# Mutating a minibinder against Cas2

The target is the CRISPR-associated endoribonuclease Cas2, modelled with this sequence: MNLIEPINKVFYIAVYDITNPKKLPKVLKTFRKYMNWVQNSAFEGYLTAKQYQSLKEKLSAIINKEKDSIIFYYAEEQKHIGKKIIGTEKNEITQFF

The starting design is a 72-residue minibinder: QLTRAERAAQRAIAIAVLFLRRFPDSLTPEQVDRFMRALDRVFDDESASDEDRRQYRRIRRRLRRLRRRLAQ

Here is the predicted structure of the unmutated complex.
């Protein structure tokens, strides 16, 4: 029996583009509950599946999905980078990843 | 207040920095090449600030070093 259970967390990098400046403070406050601010438009941190789902639900309730973009990147097996999107993908560089 | 182009440049830099710091073992040579091309397109004909261009040049050098390491 394993005395230490495996950590079921995945490391994410989240980037965001929020068009309404009045919503930005609430978006940042929500992110800070789960992840660490790295620089303009970016957070990082480890999330369980439950934490990711909770963060996704809270952010989805705040943003305008037709105008805003939140993209989560994470490492997959065999050197693949996975991508999960909330809202609209708008950035040219994110279209190549 | 940042322009749309300035936000895009800063976002591209943030993604590159974070991938190089957190995912370097998860990148393939093809992914590095694609990232360099995408980054170059963002900075190709834009009026990015001097600071953002310095960051772009630093990041591009780091990506090239990674690419050479992966080729070995």
């Amino acid at each position: 029996m394993n005395l230490i259970e495996p950590i079921n967390k995945v490391f994410y990098i989240a980037v965001y583009d929020i068009t309404n400046p009045k919503k930005l403070p609430k978006v940042l406050k929500t992110f800070r509950k789960y992840m660490n601010w790295v620089q303009n438009s970016a957070f990082e941190g480890y999330l369980t599946a439950k934490q990711y789902q909770s963060l996704k639900e809270k952010l989805s309730a705040i943003i305008n999905k037709e105008k805003d973009s939140i993209i989560f990147y994470y490492a997959e097996e065999q050197k693949h980078i996975g991508k999960k999107i909330i809202g609209t993908e708008k950035n040219e560089i994110t279209q190549f990843f | 207040q940042l322009t749309r182009a300035e936000r895009a440049a800063q976002r591209a830099i943030a993604i590159a920095v974070l991938f190089l710091r957190r995912f370097p073992d998860s990148l393939t040579p093809e992914q590095v090449d694609r990232f360099m091309r995408a980054l170059d397109r963002v900075f190709d004909d834009e009026s990015a600030s001097d600071e953002d261009r310095r960051q772009y040049r630093r990041i591009r050098r780091r990506l090239r070093r990674l690419r050479r390491r992966l080729a070995q």

The binder's first helix lies across the target's strands, with Ile15, Leu18 and Phe19 against a largely hydrophobic surface. Flanking arginines pair with target Asp17 and Glu44. Binder Phe23 follows in a loop, and the second helix meets target Ile93, Phe96 and Phe97. All structures and outcomes here are computed, not measured.

Design 1. Binder Ser26, a loop residue that grazes target Ala75, Lys79, His80 and Ile81, goes to His. The design ranks level with the start, which remains the current lead. The histidine packs against target Ala75, Lys79 and Ile81, so a ring fits here, though this one brings no predicted gain.

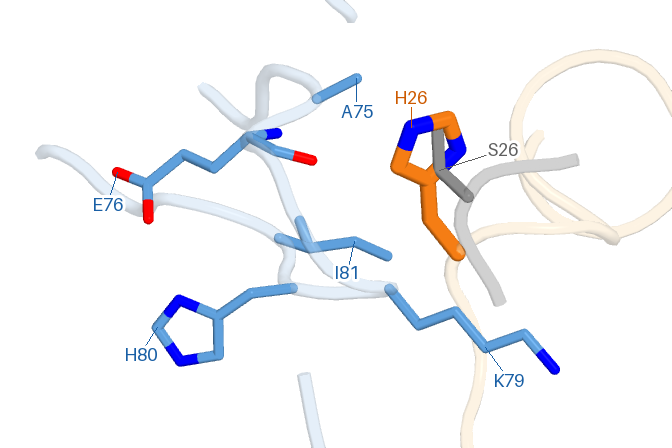
Ser26 to His near target Ala75, Lys79 and Ile81, with the old side chain gray, the new one orange and target residues blue. The close-ups each come from a single predicted structure, whose polar contacts are dashed; the text follows the consensus of the predictions, so the two can differ.

Design 2. The first helix takes Arg11 to Asp and Leu18 to Ala. The arginine lay against target Asn91 and formed a salt bridge with Asp17, while the leucine touched target Ile13 and Val38. The score is essentially unmoved, and neither mutation is kept. Asp11 now meets target Val15, and Ala18 meets target Phe11. Binder Phe19 picks up contacts as Phe23 sheds some, so repacking may offset the losses.

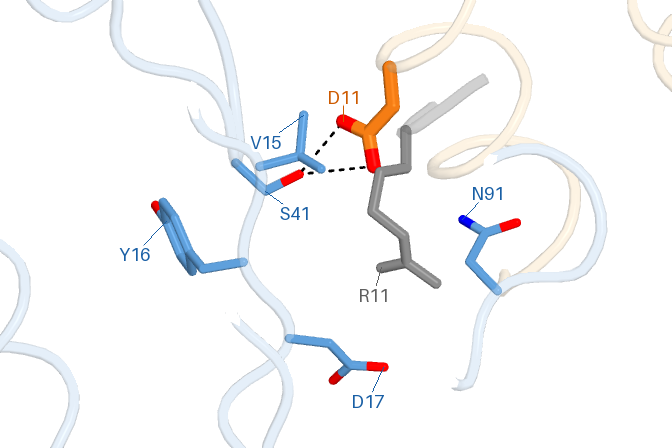
Arg11 to Asp, with target Val15, Asp17 and Asn91.

Design 3. Binder Val17, which only brushes target Gln39 from the first helix, becomes His. The prediction is a tie, and the current lead stands. The histidine finds no lasting partner, suggesting that this position contributes little.

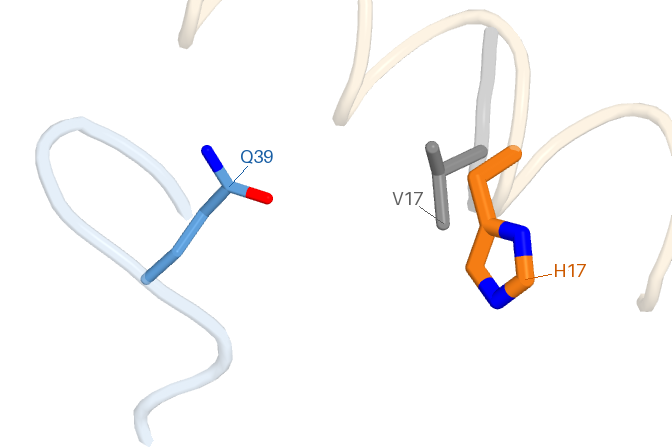
Val17 to His beside target Gln39.

Design 4. Binder Ala14 to Leu is paired with Ala38 to Asp. Ala14 rested on target Gln39, and Ala38, in the second helix, on target Ile93 and Phe96. This design ranks worse and is dropped. The model cannot place it reliably. Leucine may crowd a tight spot, or aspartate may be costly against hydrophobic neighbors, but the two effects cannot be separated.

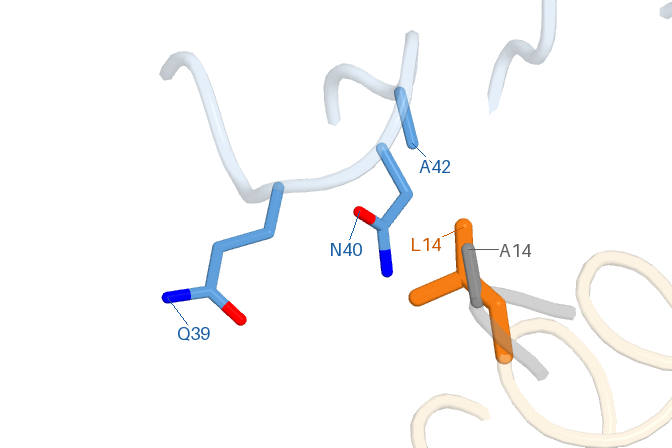
Ala14 to Leu, with target Gln39, Asn40 and Ala42.

Design 5. In the first helix, Gln10, hydrogen-bonded to target Asn40, is shortened to Asn. The ranking holds steady, so glutamine stays. The shorter amide only skims target Gln39, Asn40 and Ser41, which suggests that the hydrogen bond is worth little.

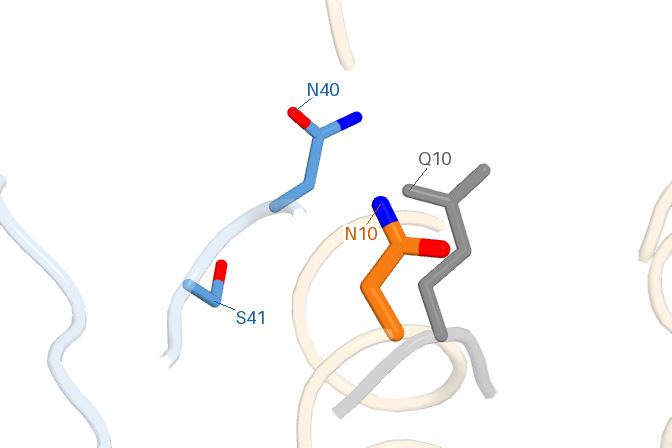
Gln10 to Asn near target Asn40 and Ser41.

Design 6. Binder Phe19, nestled among target Ile13, Tyr73, Ile81 and Phe97, becomes Tyr. The result is inferior by the score and is set aside. Its placement is uncertain, but the only addition is a hydroxyl, which plausibly lacks room or a hydrogen-bond partner in this greasy pocket.

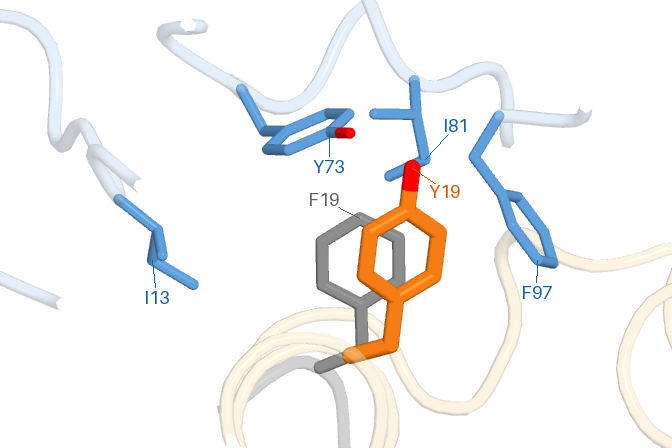
Phe19 to Tyr among target Ile13, Tyr73, Ile81 and Phe97.

Design 7. The mutations are Ala14 to Asn and Phe23 to Val. The alanine touched target Gln39, and the phenylalanine covered target Phe11, Ile13, Tyr74, Ala75 and Ile81. The design comes out far behind in the prediction and is discarded. No dependable pose emerges. Valine probably cannot cover the ring's broad patch, although enlarging position 14 could also contribute.

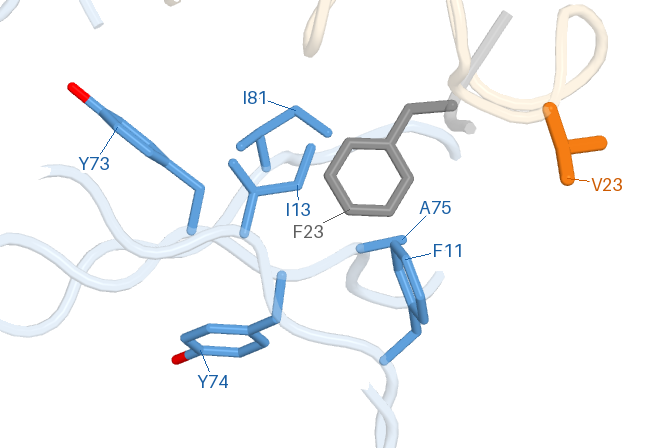
Phe23 to Val, laid onto the earlier design's pose, with target Phe11, Ile13, Tyr74, Ala75 and Ile81.

Design 8. Binder Arg11, the partner of target Asp17 and neighbor of Asn91, changes to Glu. It ranks worse than the current lead, so arginine remains. The model settles on no clear arrangement. Repulsion from target Asp17 is a tempting explanation, but aspartate was tolerated here alongside Leu18 to Ala, so charge alone does not account for it.

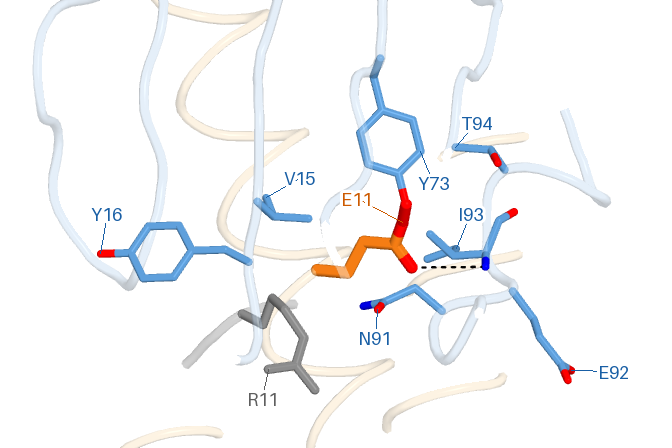
Arg11 to Glu, with target Val15, Tyr73, Asn91 and Glu92.

Design 9. Binder Arg21 to Phe comes with Arg22 to Val, late in the first helix. Both arginines formed salt bridges with target Glu44, and Arg22 also leaned on target Phe11. By the score this is far inferior, and it goes no further. There is no trustworthy pose, but removing both positive charges probably leaves the target's glutamate without a partner.

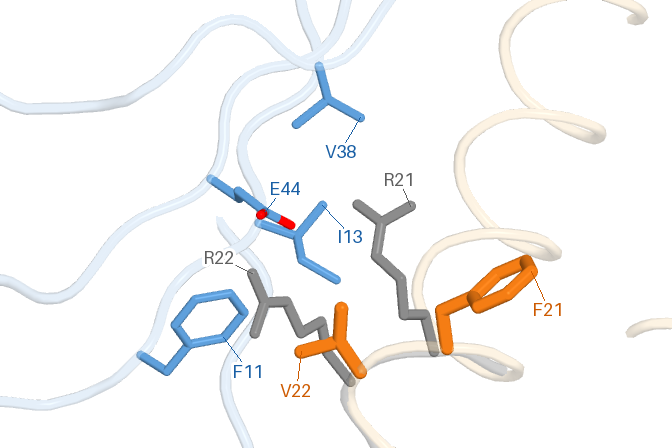
Arg21 to Phe and Arg22 to Val, laid onto the earlier design's pose, with target Phe11, Ile13, Val38 and Glu44.

Design 10. Near the start of the first helix, Arg7, salt-bridged to target Asp17, becomes Gln. The two designs rank about equally, and the current lead is retained. Glutamine makes no persistent contact. Binder Arg11 gains a salt bridge to target Glu92, and binder Ala12 and Ile15 reach target Phe96, which may compensate.

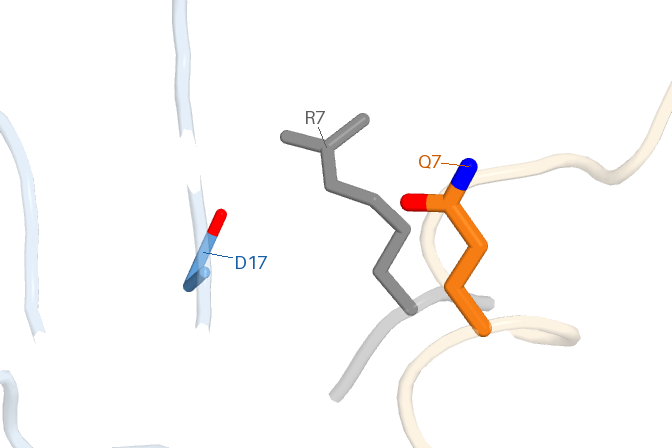
Arg7 to Gln beside target Asp17.

Design 11. Binder Arg21, paired with target Glu44, goes to Lys, and binder Ala38, against target Ile93 and Phe96, goes to Asn. The design comes out even in the prediction and is not adopted. Lysine loses the salt bridge, while asparagine touches target Phe96 and hydrogen-bonds to the backbone of Gln95. Binder Arg22 is still present, so one arginine may suffice for Glu44, unless the new contacts mask a loss.

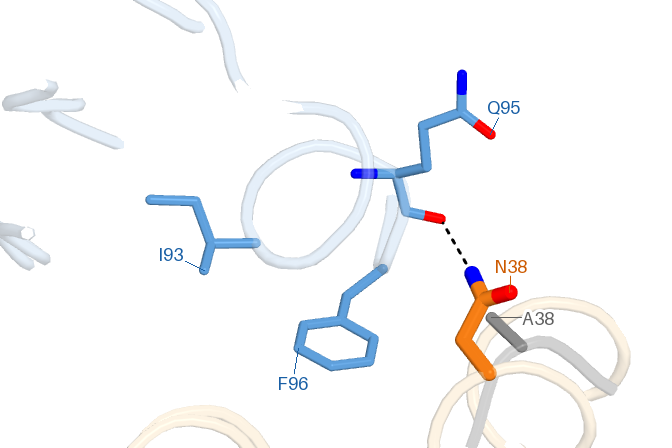
Ala38 to Asn, with target Ile93, Gln95 and Phe96.

Design 12. Binder Leu18 to Glu is combined with Arg34 to Tyr. The leucine sat on target Ile13 and Val38, and the arginine, in the second helix, just reached target Phe96. The pair ranks worse, and neither is kept. The pose is unresolved. Since alanine was tolerated at position 18 in design 2, a carboxylate on a hydrophobic patch near target Glu44 is a likelier problem than losing leucine, though the tyrosine may share responsibility.

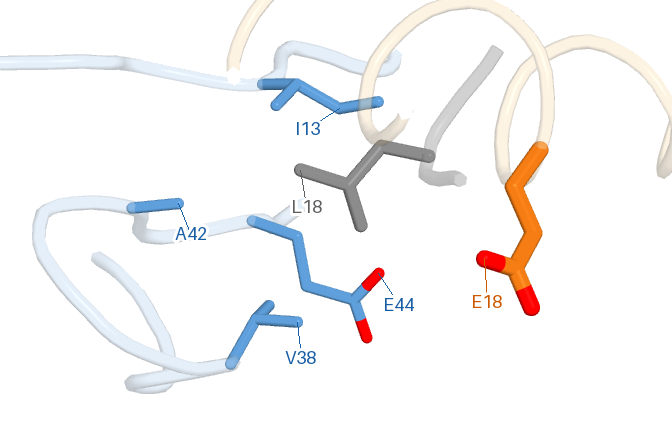
Leu18 to Glu, with target Ile13, Val38 and Glu44.

Design 13. The mutations are Phe19 to Met and Ser26 to Tyr. The phenylalanine occupied the pocket of target Ile13, Tyr73, Ile81 and Phe97, and the serine lightly touched target Ala75, Lys79, His80 and Ile81. This design comes out far ahead in the prediction and becomes the current lead, carrying both mutations forward. Methionine packs against target Tyr73 and Phe97, and tyrosine lies firmly on the residues that serine grazed. Binder Arg11 gains a salt bridge to target Glu89, while Gln10 loses its hydrogen bond. A flexible nonpolar chain may ease the fit as the large ring covers more surface. Neither mutation is tested alone, and histidine's tie at position 26 warns that not just any ring is enough.

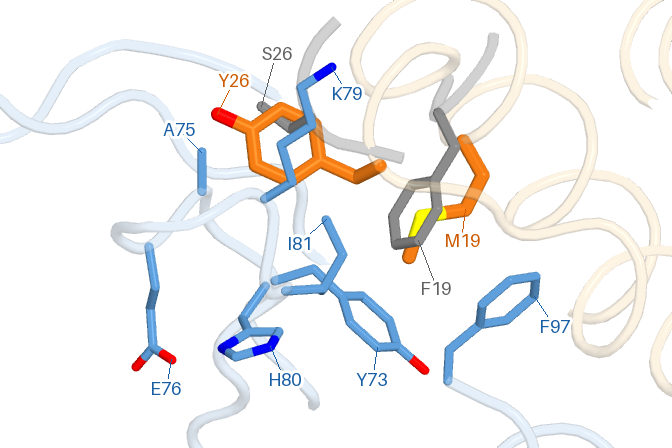
Phe19 to Met and Ser26 to Tyr, with target Tyr73, Ala75, Lys79, His80, Ile81 and Phe97.

Design 14. Binder Phe23 to Ser joins Ala38 to Val. In the current lead, the ring contacts target Ile13, Tyr73, Tyr74, Ala75 and Ile81, and the alanine contacts target Ile93 and Phe96. The design ranks far worse and is abandoned. The binder adopts a different pose, with serine holding no stable contact and valine touching target Ile93. Losing the ring probably removes an anchor, though valine's effect is not isolated.

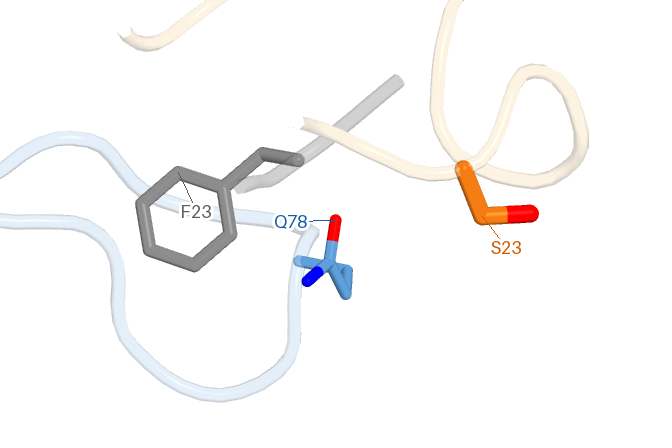
Phe23 to Ser, with the old binder laid onto the new pose and target Gln78 drawn.

Design 15. Binder Ala8, in slight contact with target Asn91, becomes Ser, and Phe23, on its patch around target Ile13 and Ala75, becomes Asn. The outcome is far inferior by the score, leaving the current lead in place. The model offers no secure pose. Every replacement of Phe23 has a companion mutation, but the shared large decline points to the missing ring.

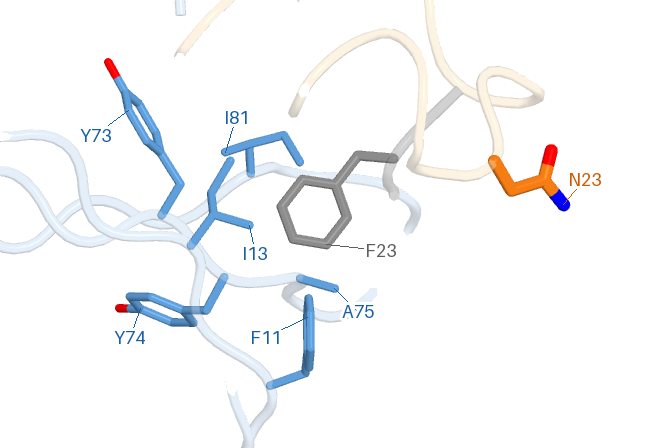
Phe23 to Asn, laid onto the earlier design's pose, with target Ile13, Tyr73, Tyr74, Ala75 and Ile81.

Design 16. In the second helix, Gln31, at the fringe of target Phe96, becomes Arg. This ranks better and takes over as the current lead. The arginine hydrogen-bonds to the backbone of target Lys79. Binder Tyr26 also gains a hydrogen bond to the backbone of target Glu76, and binder Arg11 gains one to target Ser69. Arginine's reach probably helps fasten this edge of the interface.

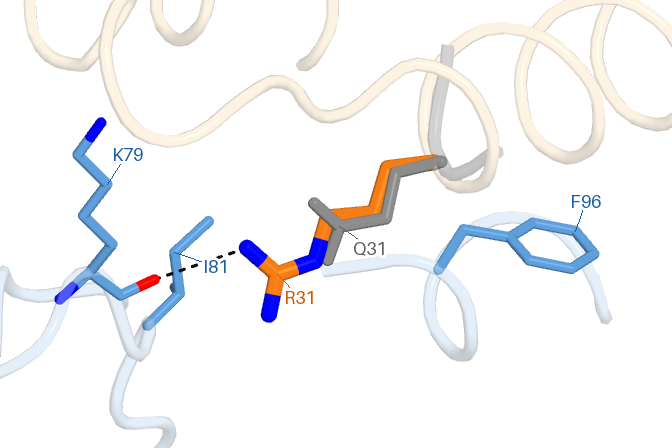
Gln31 to Arg, with target Lys79, Ile81 and Phe96.

Design 16 is the best overall. It carries Phe19 to Met, Ser26 to Tyr and Gln31 to Arg, ranks far better than the start and has a confidently predicted interface.

Its sequence is: QLTRAERAAQRAIAIAVLMLRRFPDYLTPERVDRFMRALDRVFDDESASDEDRRQYRRIRRRLRRLRRRLAQ

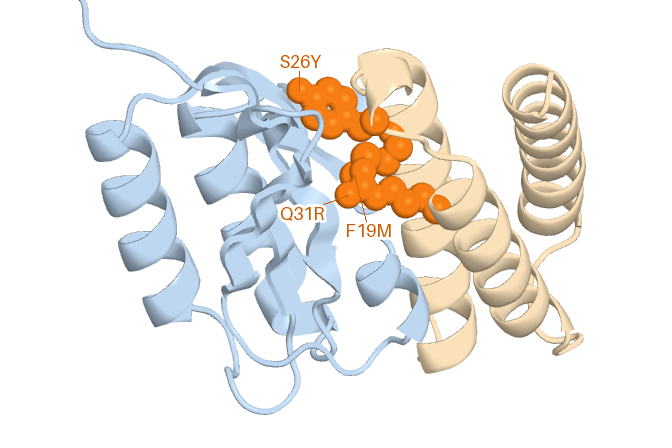
The final complex, with the target pale blue, the binder pale orange and side chains that differ from the start as orange spheres.

For this target, the predictions favor a hydrophobic center with polar contacts at its edges. Binder position 23 appears to need a large nonpolar ring over target Ile13, Tyr73 and Ala75. Met19, against target Tyr73 and Phe97, is favored together with Tyr26, against target Ala75 and Lys79 through Ile81. Binder Ile15, Leu18 and Phe35 extend the nonpolar surface. At the edges, the predictions favor Arg31 reaching the target backbone, an arginine at binder position 21 or 22 facing target Glu44, and keeping binder Arg11. Binder positions 7, 10 and 17 look more forgiving.

The predictions argue against small or polar residues at binder position 23, tyrosine at 19, glutamate at 11 and removing both arginines beside target Glu44. Larger residues at binder position 14 and acids at 18 or 38 also look unfavorable, though that evidence comes only from paired mutations.